# Reworking an antibody Fv against a YCII-related domain protein, swap by swap

Target, YCII-related domain-containing protein (Actinomycetes): MFAQLVIFDGPRSPEFSAAADRAGRGRIMPMLASDPVFGPAHPGSYILQAADGGRAVLILADTEAAITHASKLVTGSELLPDEDPALLTDPDHVVTYEVVYAMSPGFPELGNN

Starting antibody Fv, heavy chain (HC) and light chain (LC), each numbered sequentially from its first residue: VH: QVQLQQSDAELVKPGASVKISCKASGYTFKNFIMHWVKQKPEQGLEWIGYIYMKDGDTKYNEKFKGKATLTADKSSSTAYMQLNSLTSEDSAVYFCKMIQVSYWGQGTTLTVSS VL: DIVMTQSQKFMSTSLGNRVSVTCKASQNVINRLAWFQQKPGQSPKTLIYSAKYRHSGVPDRFTGSGSGTDFTLTINNVQSEDLAEYFCQQNNDFSLTFGGGTKLEIK

Predicted complex (target, then binder):
């Protein structure tokens, strides 16, 4: 199992943070979850928010190839009608890891949008 | 405003090579995919390939492998397409296209004339 | 390769009518389909993307529908400026493939 950590450094204004959240929760996560190649290989993802407006996205996948496929989906997709390209930025850091240990009793569902 | 500005029309001889440019502007992110498309008069649109601006990764339509070479300069947000061993069949309008914002370049007319 | 088929090469209609342009994909493309309008000597103009979203500035008389393999562009209340060729395009496999086009004539 592999994990990709996608980091947007803070500080970020509320406007840029809201745009990143719109992109992540409104476009990217639904697209990845419904994709016939990535969806079956995707145990889950987490969106992490820092107090200063910085954020991270942790994407889990069965293989590194699935992570690469997801990245191409994101960069090759159209924006939503209400997204503003001027408020979207490239991530500051992108790193892929192999998961070598996991212990989780389960998490409550935090939201689904 | 997002814009894709392509280089000027070219008139070249058979057997020559040409390099067409497409400069993207009017947005904040630099990691995007640029597609290239061919259109001949009274014919449909043909996909040539793409380049990922971040790392130079490419994918080509098999029909254009060996004909087209895609390159990029990420710092200037400019993509390039080189066409080799030109024949009259390569005379067409060539477009760049950025899928994320669904914009087309203005087109570059290539005329290969003996 | 994913083949996009527009079986109607030509369509003729009258002002104010409703027309539907169809596009069929050889494989499931989910909703990764766009519609373009092209007039002679011009670049294509995006009308619809992701099967159903209108691009900026596109009149609401243009609507996109369908998913998977069968897609429709519907033009309600056809206007004289709608005289053009219409193409579909898929982008599901990190490539672009285009339908053969449908020329709309207004009589």
């Amino acid at each position: 199992m592999f994990a990709q950590l996608v980091i947007f450094d803070g500080p970020r204004s509320p406007e840029f943070s809201a745009a990143a959240d719109r992109a992540g929760r409104g476009r990217i996560m639904p697209m990845l979850a419904s994709d016939p190649v990535f969806g079956p290989a995707h145990p889950g993802s987490y969106i992490l928010q820092a107090a200063d407006g910085g954020r991270a996205v942790l994407i889990l996948a069965d293989t590194e190839a699935a992570i690469t496929h997801a990245s191409k989906l994101v960069t090759g997709s159209e924006l939503l009608p209400d997204e503003d390209p001027a408020l979207l930025t490239d991530p500051d850091h992108v790193v892929t890891y192999e998961v070598v240990y996991a212990m989780s009793p389960g998490f409550p569902e935090l939201g689904n949008n | 405003q997002v814009q894709l500005q392509q280089s000027d029309a070219e008139l070249v001889k058979p057997g020559a090579s040409v390099k067409i440019s497409c400069k993207a502007s009017g947005y904040t992110f630099k990691n995007f995919i640029m597609h290239w498309v061919k259109q001949k008069p009274e014919q449909g649109l043909e996909w040539i390939g793409y380049i990922y601006m971040k790392d130079g990764d490419t994918k080509y339509n098999e029909k254009f492998k060996g004909k087209a070479t895609l390159t990029a300069d990420k710092s200037s947000s400019t993509a390039y397409m080189q066409l080799n061993s030109l024949t009259s069949e390569d005379s067409a309008v060539y477009f760049c296209k950025m899928i994320q914002v669904s914009y087309w370049g203005q087109g570059t007319t290539l005329t290969v004339s003996s | 390769d994913i083949v996009m088929t527009q079986s109607q090469k030509f369509m003729s209609t009258s002002l104010g009518n409703r027309v539907s342009v169809t596009c069929k994909a050889s494989q499931n493309v989910i909703n990764r389909l766009a519609w373009f309008q092209q007039k002679p000597g011009q670049s294509p103009k995006t009308l619809i993307y992701s099967a159903k979203y209108r691009h900026s500035g596109v009149p609401d008389r243009f609507t996109g529908s369908g998913s998977g393999t069968d897609f429709t562009l519907t033009i309600n209340n056809v206007q004289s400026e709608d005289l053009a060729e219409y193409f579909c395009q898929q982008n599901n496999d990190f490539s672009l493939t285009f339908g053969g086009g449908t020329k709309l004539e207004i009589k």

The structures here are models, and every better-or-worse call is computed from those models, so nothing below has been measured.

## Step 1: HC N31Y + HC S102T

Effect of N31Y + S102T on target engagement: predicted to be reduced relative to the starting design, which stays the incumbent. N31 sits in CDR-H1, where its backbone and its side chain both H-bond to the target's D90. Y31 keeps the backbone bond and packs against D90 and P91, but the side-chain bond is gone. S102, in CDR-H3, only grazes the target's E78, while T102 packs against it. A likely reason for the drop is that tyrosine gives up asparagine's compact polar amide beside an acidic residue.

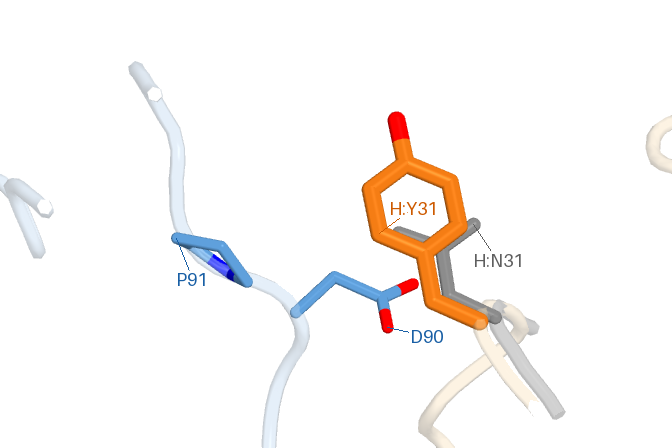
HC N31Y with the old side chain in gray, the new one in orange and the target's D90 and P91 in blue. Here and below, any dashes link polar atoms that lie close in one sampled model; the text counts only contacts that most of the models share.

## Step 2: HC F29K + HC K54Y + LC F94L

For binding to the target, F29K + K54Y + L94, as a set, is predicted to be beneficial, and all three swaps are carried forward. In CDR-H1, F29 packs on the target's P85 and L88; K29 packs on L88, T89 and D90 instead. That probably suits the spot, since lysine's positive charge now lies near acidic D90. In CDR-H2, residue 54 only brushes V94 before and after. In CDR-L3, L94 keeps F94's packing on K72 and L73 but leaves H69.

Nearby, HC I33 and Y50 now pack on K72 and HC Y52 H-bonds to S71, while HC Q100 loses its H-bonds to T75 and L79. The three swaps came together, so none can claim the credit.

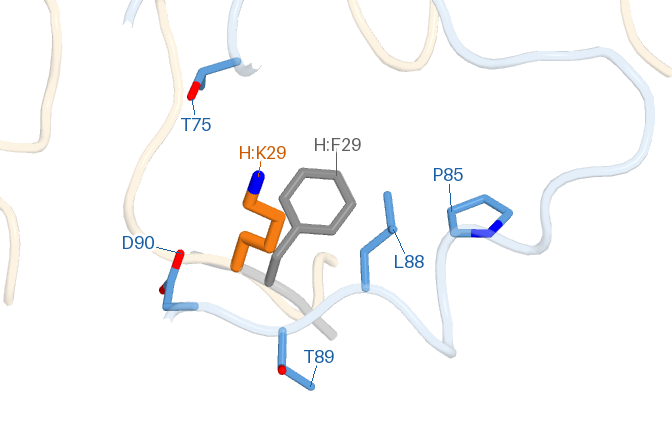
HC F29K, drawn with the target's T75, P85, L88, T89 and D90.

## Step 3: HC Y27F + HC I99L

Y27F + I99L on the binder: predicted binding down vs. the incumbent, so neither swap is kept. Y27, in CDR-H1, hardly meets the target's L88, whereas F27 packs on P85. I99, in CDR-H3, packs on G76, S77 and E78, and L99 makes only slight contact with G76 and E78. HC Q100 regains H-bonds to T75 and L79, yet that doesn't rescue the prediction. Leucine is as greasy as isoleucine but branches differently, so shape may be the problem at 99.

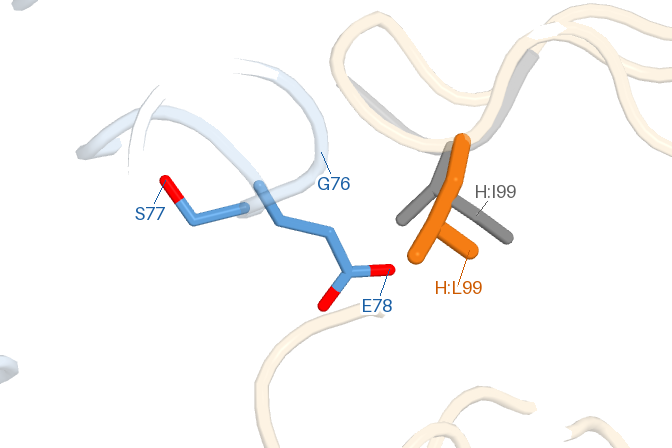
HC I99L, drawn with the target's G76, S77 and E78.

## Step 4: HC K30Y + LC S50A

The K30Y + S50A variant's grip on the target is predicted to be much looser than before, and the incumbent stands. In CDR-H1, K30 and Y30 make the same backbone H-bond to the target's D90. The clearer change is in CDR-L2: S50 H-bonds to E78 through both backbone and side chain, and A50 hardly touches it. Alanine has no hydroxyl, which may account for part of the loss, though K30Y is not cleared of blame.

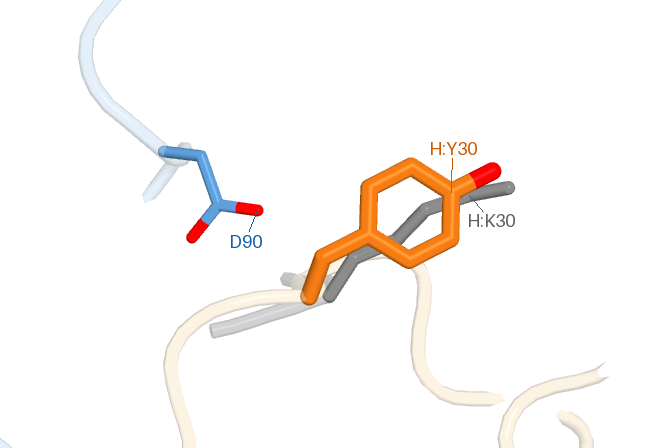
HC K30Y, drawn with the target's D90.

## Step 5: HC N31Y + HC I33R

It seems that N31Y + I33R, when placed in the incumbent, is strongly unfavorable to predicted binding, so both are dropped. Both positions are in CDR-H1. N31 bonds to the target's D90 and packs on it, and I33 packs on K72 and G76. The model doesn't place the new side chains reliably, so there are no new contacts to compare. One plausible factor is charge: R33 would put a second positive group where the incumbent has a greasy side chain against K72.

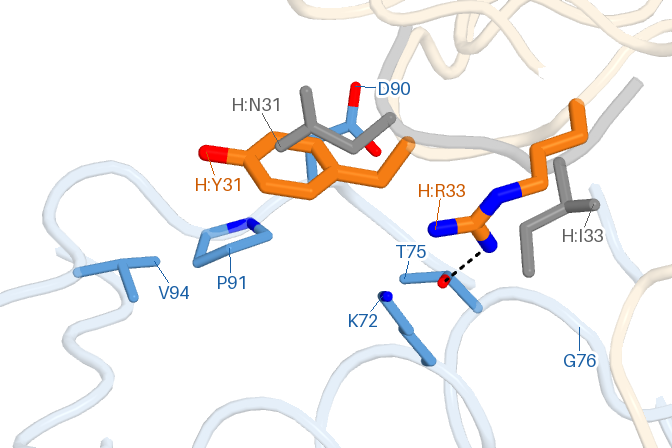
HC N31Y and HC I33R, drawn with the target's K72, T75, G76, D90, P91 and V94.

## Step 6: HC I33V + HC Y52F

Introduce I33V + Y52F and what you get is a large predicted decline in binding; the incumbent is unchanged. V33 (CDR-H1) packs on the target's T75 rather than on K72 and G76. F52 (CDR-H2) still packs on K72 and T75, but loses Y52's H-bond to S71 and its packing there. HC N31 also loses all its contacts with D90, while Y27 and Q100 gain some. Both swaps trim something useful, a carbon at 33 and a hydroxyl at 52, and either could matter.

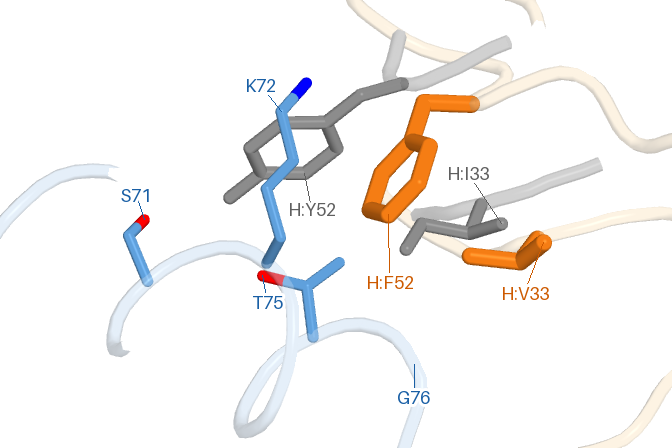
HC Y52F and HC I33V, drawn with the target's S71, K72, T75 and G76.

## Step 7: HC Y27A + HC D57L + LC S50G

Effect of Y27A + D57L + S50G on target engagement: predicted to be greatly reduced relative to the incumbent, which stays. Y27 (CDR-H1) makes little contact. D57 (CDR-H2) forms a salt bridge with the target's K72, and LC S50 (CDR-L2) has its two H-bonds to E78. None of the replacements is placed with confidence. Still, leucine has no charge to pair with K72 and glycine no side chain to reach E78, so losing those polar links is a reasonable suspicion.

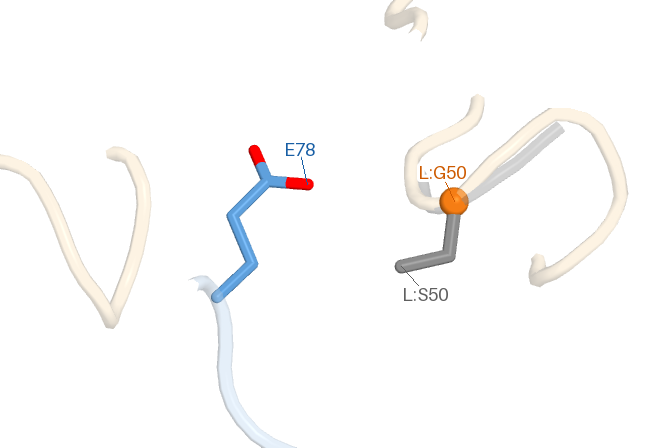
LC S50G, drawn with the target's E78.

## Step 8: HC I33L + LC N92F

For binding to the target, I33L + N92F is predicted to be beneficial, and both join the incumbent. L33 (CDR-H1) packs on the same target residues as I33, K72 and G76. In CDR-L3, N92 has no lasting contact, while F92 packs on P36. An aromatic ring against a proline is a sensible pairing, so that may be where the gain lies, but the swaps weren't separated. HC Q100 regains its backbone bond with L79, LC L94 reaches H69, and HC N31 loses its side-chain bond to D90.

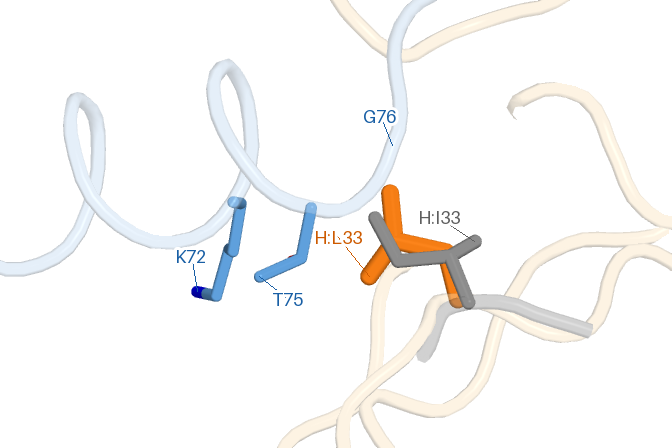
HC I33L, drawn with the target's K72, T75 and G76.

## Step 9: HC Y52W + LC L94F

Y52W + L94F on the binder: predicted binding far down vs. the incumbent, so both are discarded. W52 (CDR-H2) still packs on the target's S71 and K72 but drops the H-bond to S71, as tryptophan lacks tyrosine's hydroxyl. F94 (CDR-L3) packs on the same H69, K72 and L73 as L94. HC L33 also leaves K72, and HC N31 no longer packs on D90. The missing hydroxyl may contribute, though it seems a small change for so large a drop.

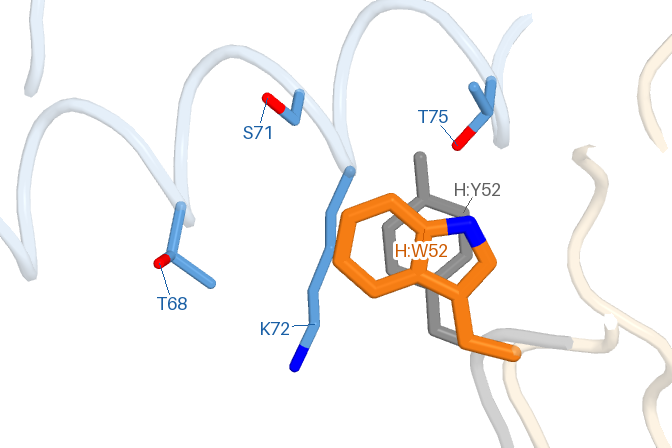
HC Y52W, drawn with the target's T68, S71, K72 and T75.

## Step 10: HC F32L + HC Y52L + LC R32D

The F32L + Y52L + R32D variant's grip on the target is predicted to be much looser than before, and the incumbent holds. HC F32 (CDR-H1) barely meets the target's T75. HC Y52 bonds to S71 and packs on S71 and K72. LC R32 (CDR-L1) H-bonds to the backbone of M31. The model gives no reliable placement for any of the new side chains. Leucine can't H-bond through its side chain, and aspartate reverses arginine's charge, so either could hurt.

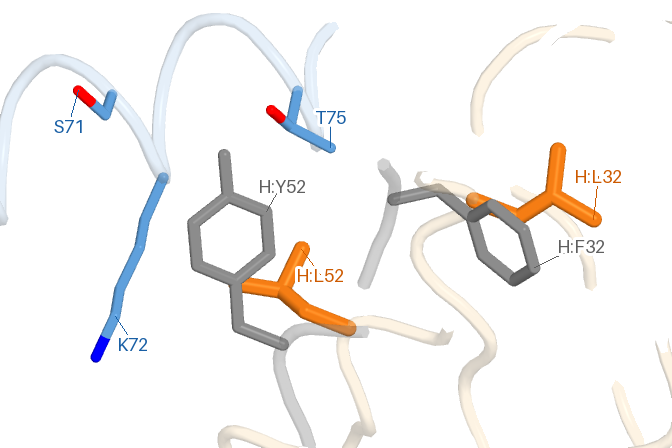
HC Y52L and HC F32L, drawn with the target's S71, K72 and T75.

## Step 11: HC Y52W + HC Q100G + LC R32Y

It seems that Y52W + Q100G + R32Y, when placed in the incumbent, is strongly unfavorable to predicted binding, and none is kept. W52 again loses the H-bond to the target's S71. In CDR-H3, Q100's side chain bonds to the backbone of V74 and S77 and packs on T75, S77 and L79; G100 retains only the backbone bond with L79. LC Y32 packs on M31 instead of bonding to its backbone. Glycine has no side chain, so the cut at 100 is probably costly.

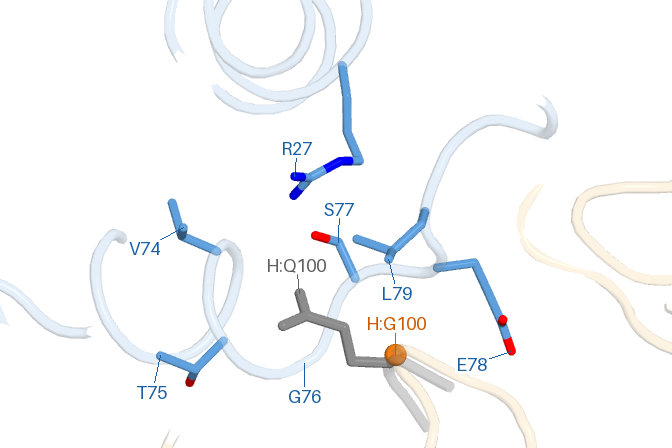
HC Q100G, drawn with the target's R27, V74, T75, G76, S77, E78 and L79.

## Step 12: HC Y27F + HC L33T + HC Y50K

Introduce Y27F + L33T + Y50K and what you get is a large predicted decline in binding, so the incumbent remains. F27 gains packing on the target's P85. T33 trades L33's packing on K72 and G76 for an H-bond to the backbone of T75. In CDR-H2, Y50 packs on K72, but K50 has no steady contact, as might be expected of two positive charges that repel. New salt bridges from HC K29 to D90 and LC R32 to D35 don't make up for it.

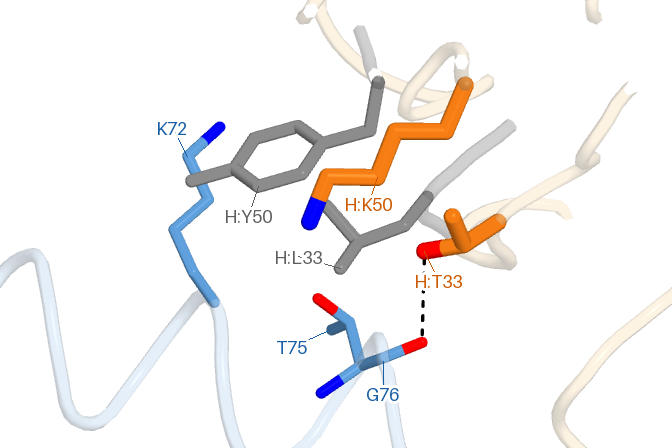
HC L33T and HC Y50K, drawn with the target's K72, T75 and G76.

## Step 13: HC K29F + LC F92L

Effect of K29F + F92L on target engagement: predicted to be greatly reduced relative to the incumbent, which is kept. F29 returns to packing on the target's P85 and L88, leaving T89 and D90. L92 still packs on P36. HC Y52 loses its contacts with S71. Phenylalanine removes the positive charge near D90, which fits the direction of Step 2, but F92L may share the blame.

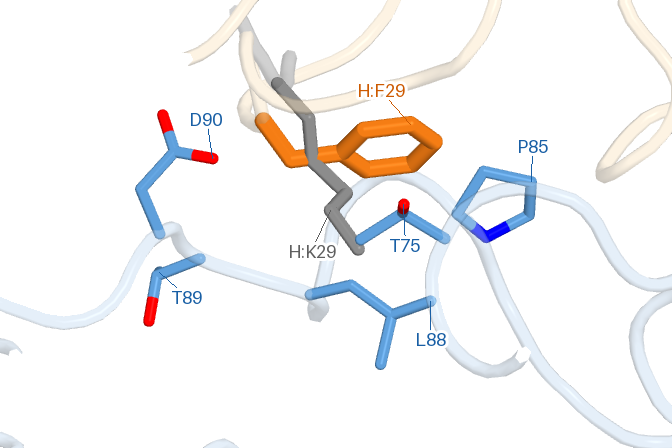
HC K29F, drawn with the target's T75, P85, L88, T89 and D90.

## Step 14: HC Y52Q + LC F92L

For binding to the target, Y52Q + F92L is predicted to be strongly detrimental, and the incumbent carries on. Q52 H-bonds to the target's K72 and packs on it, but abandons S71. L92 keeps its contact with P36. HC N31 stops packing on D90, and LC L94 lets go of H69. Glutamine is polar yet has no aromatic ring, which may be what position 52 misses.

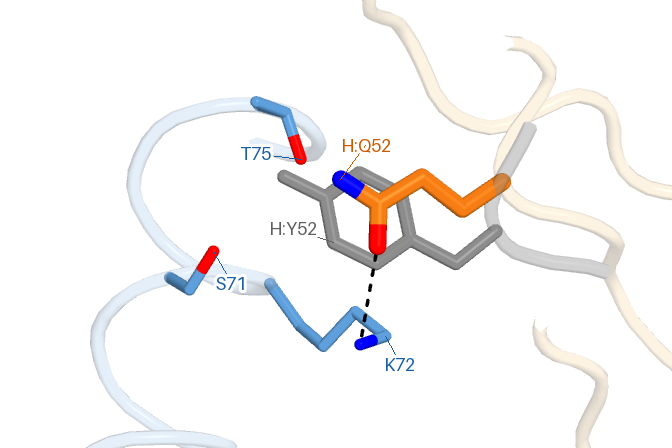
HC Y52Q, drawn with the target's S71, K72 and T75.

## Step 15: HC V101M + LC L94F

V101M + L94F on the binder: predicted binding far down vs. the incumbent, so both go. V101 (CDR-H3) packs on the target's P85; M101 does too, and adds L79 and a backbone H-bond to E78. F94 touches the same residues as L94. LC R32 even gains a salt bridge with D35, while HC Y52 loses S71. The contacts don't really explain a drop this large.

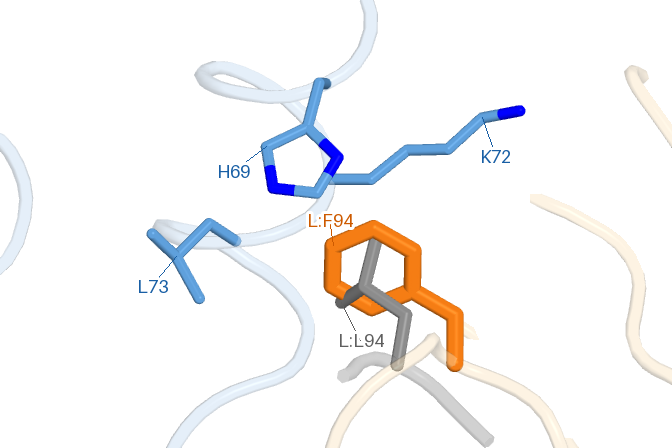
LC L94F, drawn with the target's H69, K72 and L73.

## Step 16: HC F32N + LC Y49F + LC Y53V

The F32N + Y49F + Y53V variant's grip on the target is predicted to be looser than before, and the incumbent stays put. N32 grazes the target's T75 just as F32 does. LC F49, at a framework position, packs on E78 and also on L79 and P81. V53 (CDR-L2) keeps Y53's packing on P81. HC T28 and N31 lose contacts with P85, A86 and D90. The swapped positions themselves offer no clear reason for the result.

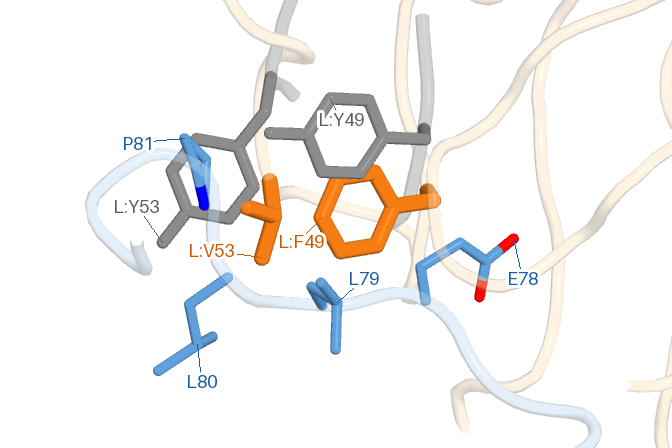
LC Y49F and LC Y53V, drawn with the target's E78, L79, L80 and P81.

## Step 17: HC I99R + LC N91K + LC F92V

It seems that I99R + N91K + F92V, when placed in the incumbent, is strongly unfavorable to predicted binding, and all three are rejected. I99 packs on the target's G76, S77 and E78, LC N91 (CDR-L3) H-bonds to E78, and F92 packs on P36. The new side chains have no dependable placement. Two added positive charges near E78 might look attractive on paper, but the prediction gives them no support here.

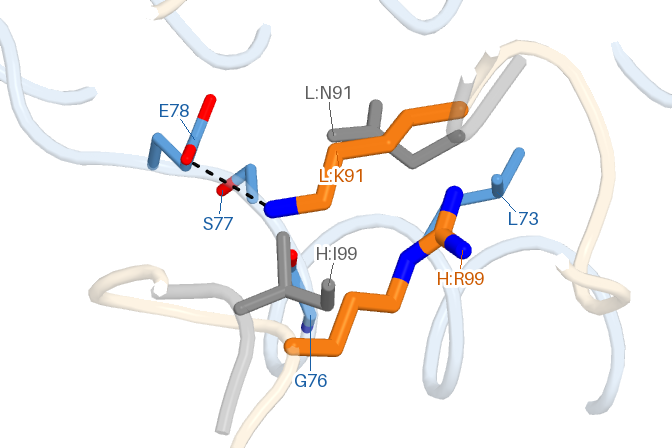
HC I99R and LC N91K, drawn with the target's L73, G76, S77 and E78.

## Step 18: HC F32Y + HC I99T

Introduce F32Y + I99T and what you get is a predicted improvement in binding, so both swaps enter the incumbent. Y32 brushes the target's T75 much as F32 did. T99 gives up packing on S77 and E78, keeps G76, and H-bonds to the backbone of T75. That new polar link may help, though F32Y came along with it. HC K29 also picks up an H-bond to the backbone of P85, and HC Y54 packs on D90, while HC T28 and N31 lose some contacts.

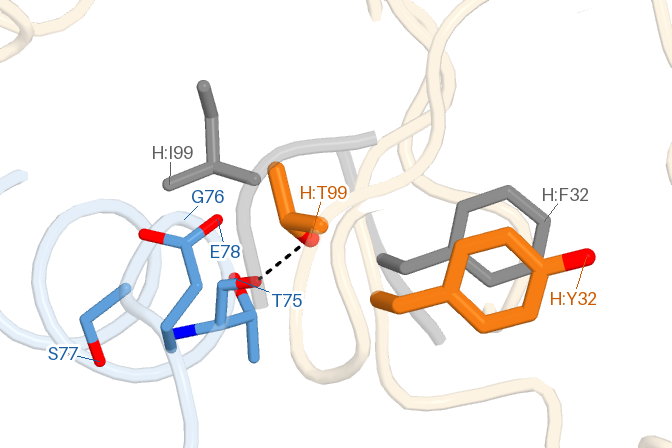
HC I99T and HC F32Y, drawn with the target's T75, G76, S77 and E78.

## Where the sequence ends up

The overall best is the Step 18 design, predicted to bind far better than the start. It carries HC F29K, F32Y, I33L, K54Y and I99T, plus LC N92F and F94L: VH: QVQLQQSDAELVKPGASVKISCKASGYTKKNYLMHWVKQKPEQGLEWIGYIYMYDGDTKYNEKFKGKATLTADKSSSTAYMQLNSLTSEDSAVYFCKMTQVSYWGQGTTLTVSS VL: DIVMTQSQKFMSTSLGNRVSVTCKASQNVINRLAWFQQKPGQSPKTLIYSAKYRHSGVPDRFTGSGSGTDFTLTINNVQSEDLAEYFCQQNFDLSLTFGGGTKLEIK

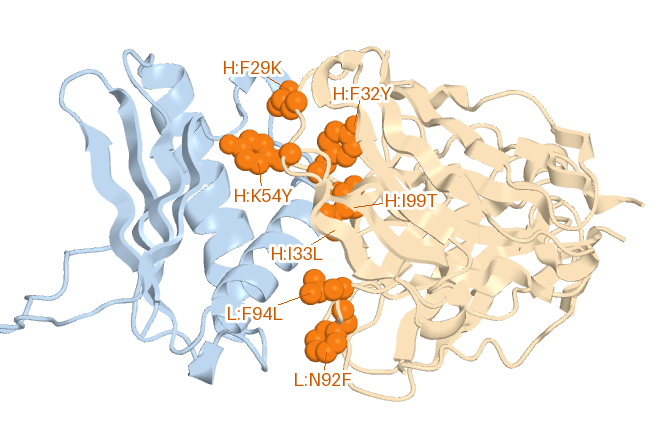
The whole final complex, with the target in pale blue, the binder in pale orange and the side chains that differ from the start as orange spheres.

## What this target wants from a binder

These are the predictions' preferences, and nearly all come from swaps made in company.

Around the target's K72, they favor HC D57 for its salt bridge, with tyrosines at HC 50 and 52. Every replacement tried at 52 (F, W, L, Q) comes out far worse. The S71 bond can't be the whole story, because the final model lacks it. At HC 33, leucine is favored, while valine, threonine and arginine all sit in far worse variants.

Around D90, lysine at HC 29 looks better than phenylalanine in both directions tested, and asparagine at HC 31 better than tyrosine. In the final model, HC Y54 also packs on D90, P91 and V94.

Along the 74–79 stretch, keep HC Q100, whose side chain and backbone both bond there. At HC 99, small, polar threonine is favored, and leucine and arginine are not. LC S50 is best left alone, since alanine and glycine both feature in large predicted drops.

On the light-chain side, the predictions favor phenylalanine at 92 against P36, with leucine and valine faring poorly, and leucine rather than phenylalanine at 94, against H69, K72 and L73. Arginine at LC 32 reaches M31 and D35, and neither aspartate nor tyrosine replaces it well.

What to avoid, then, is extra positive charge facing K72, trimming the polar side chains that hold E78 and the 74–79 backbone, and trusting contact gains alone: several variants gain contacts and are still predicted to bind worse.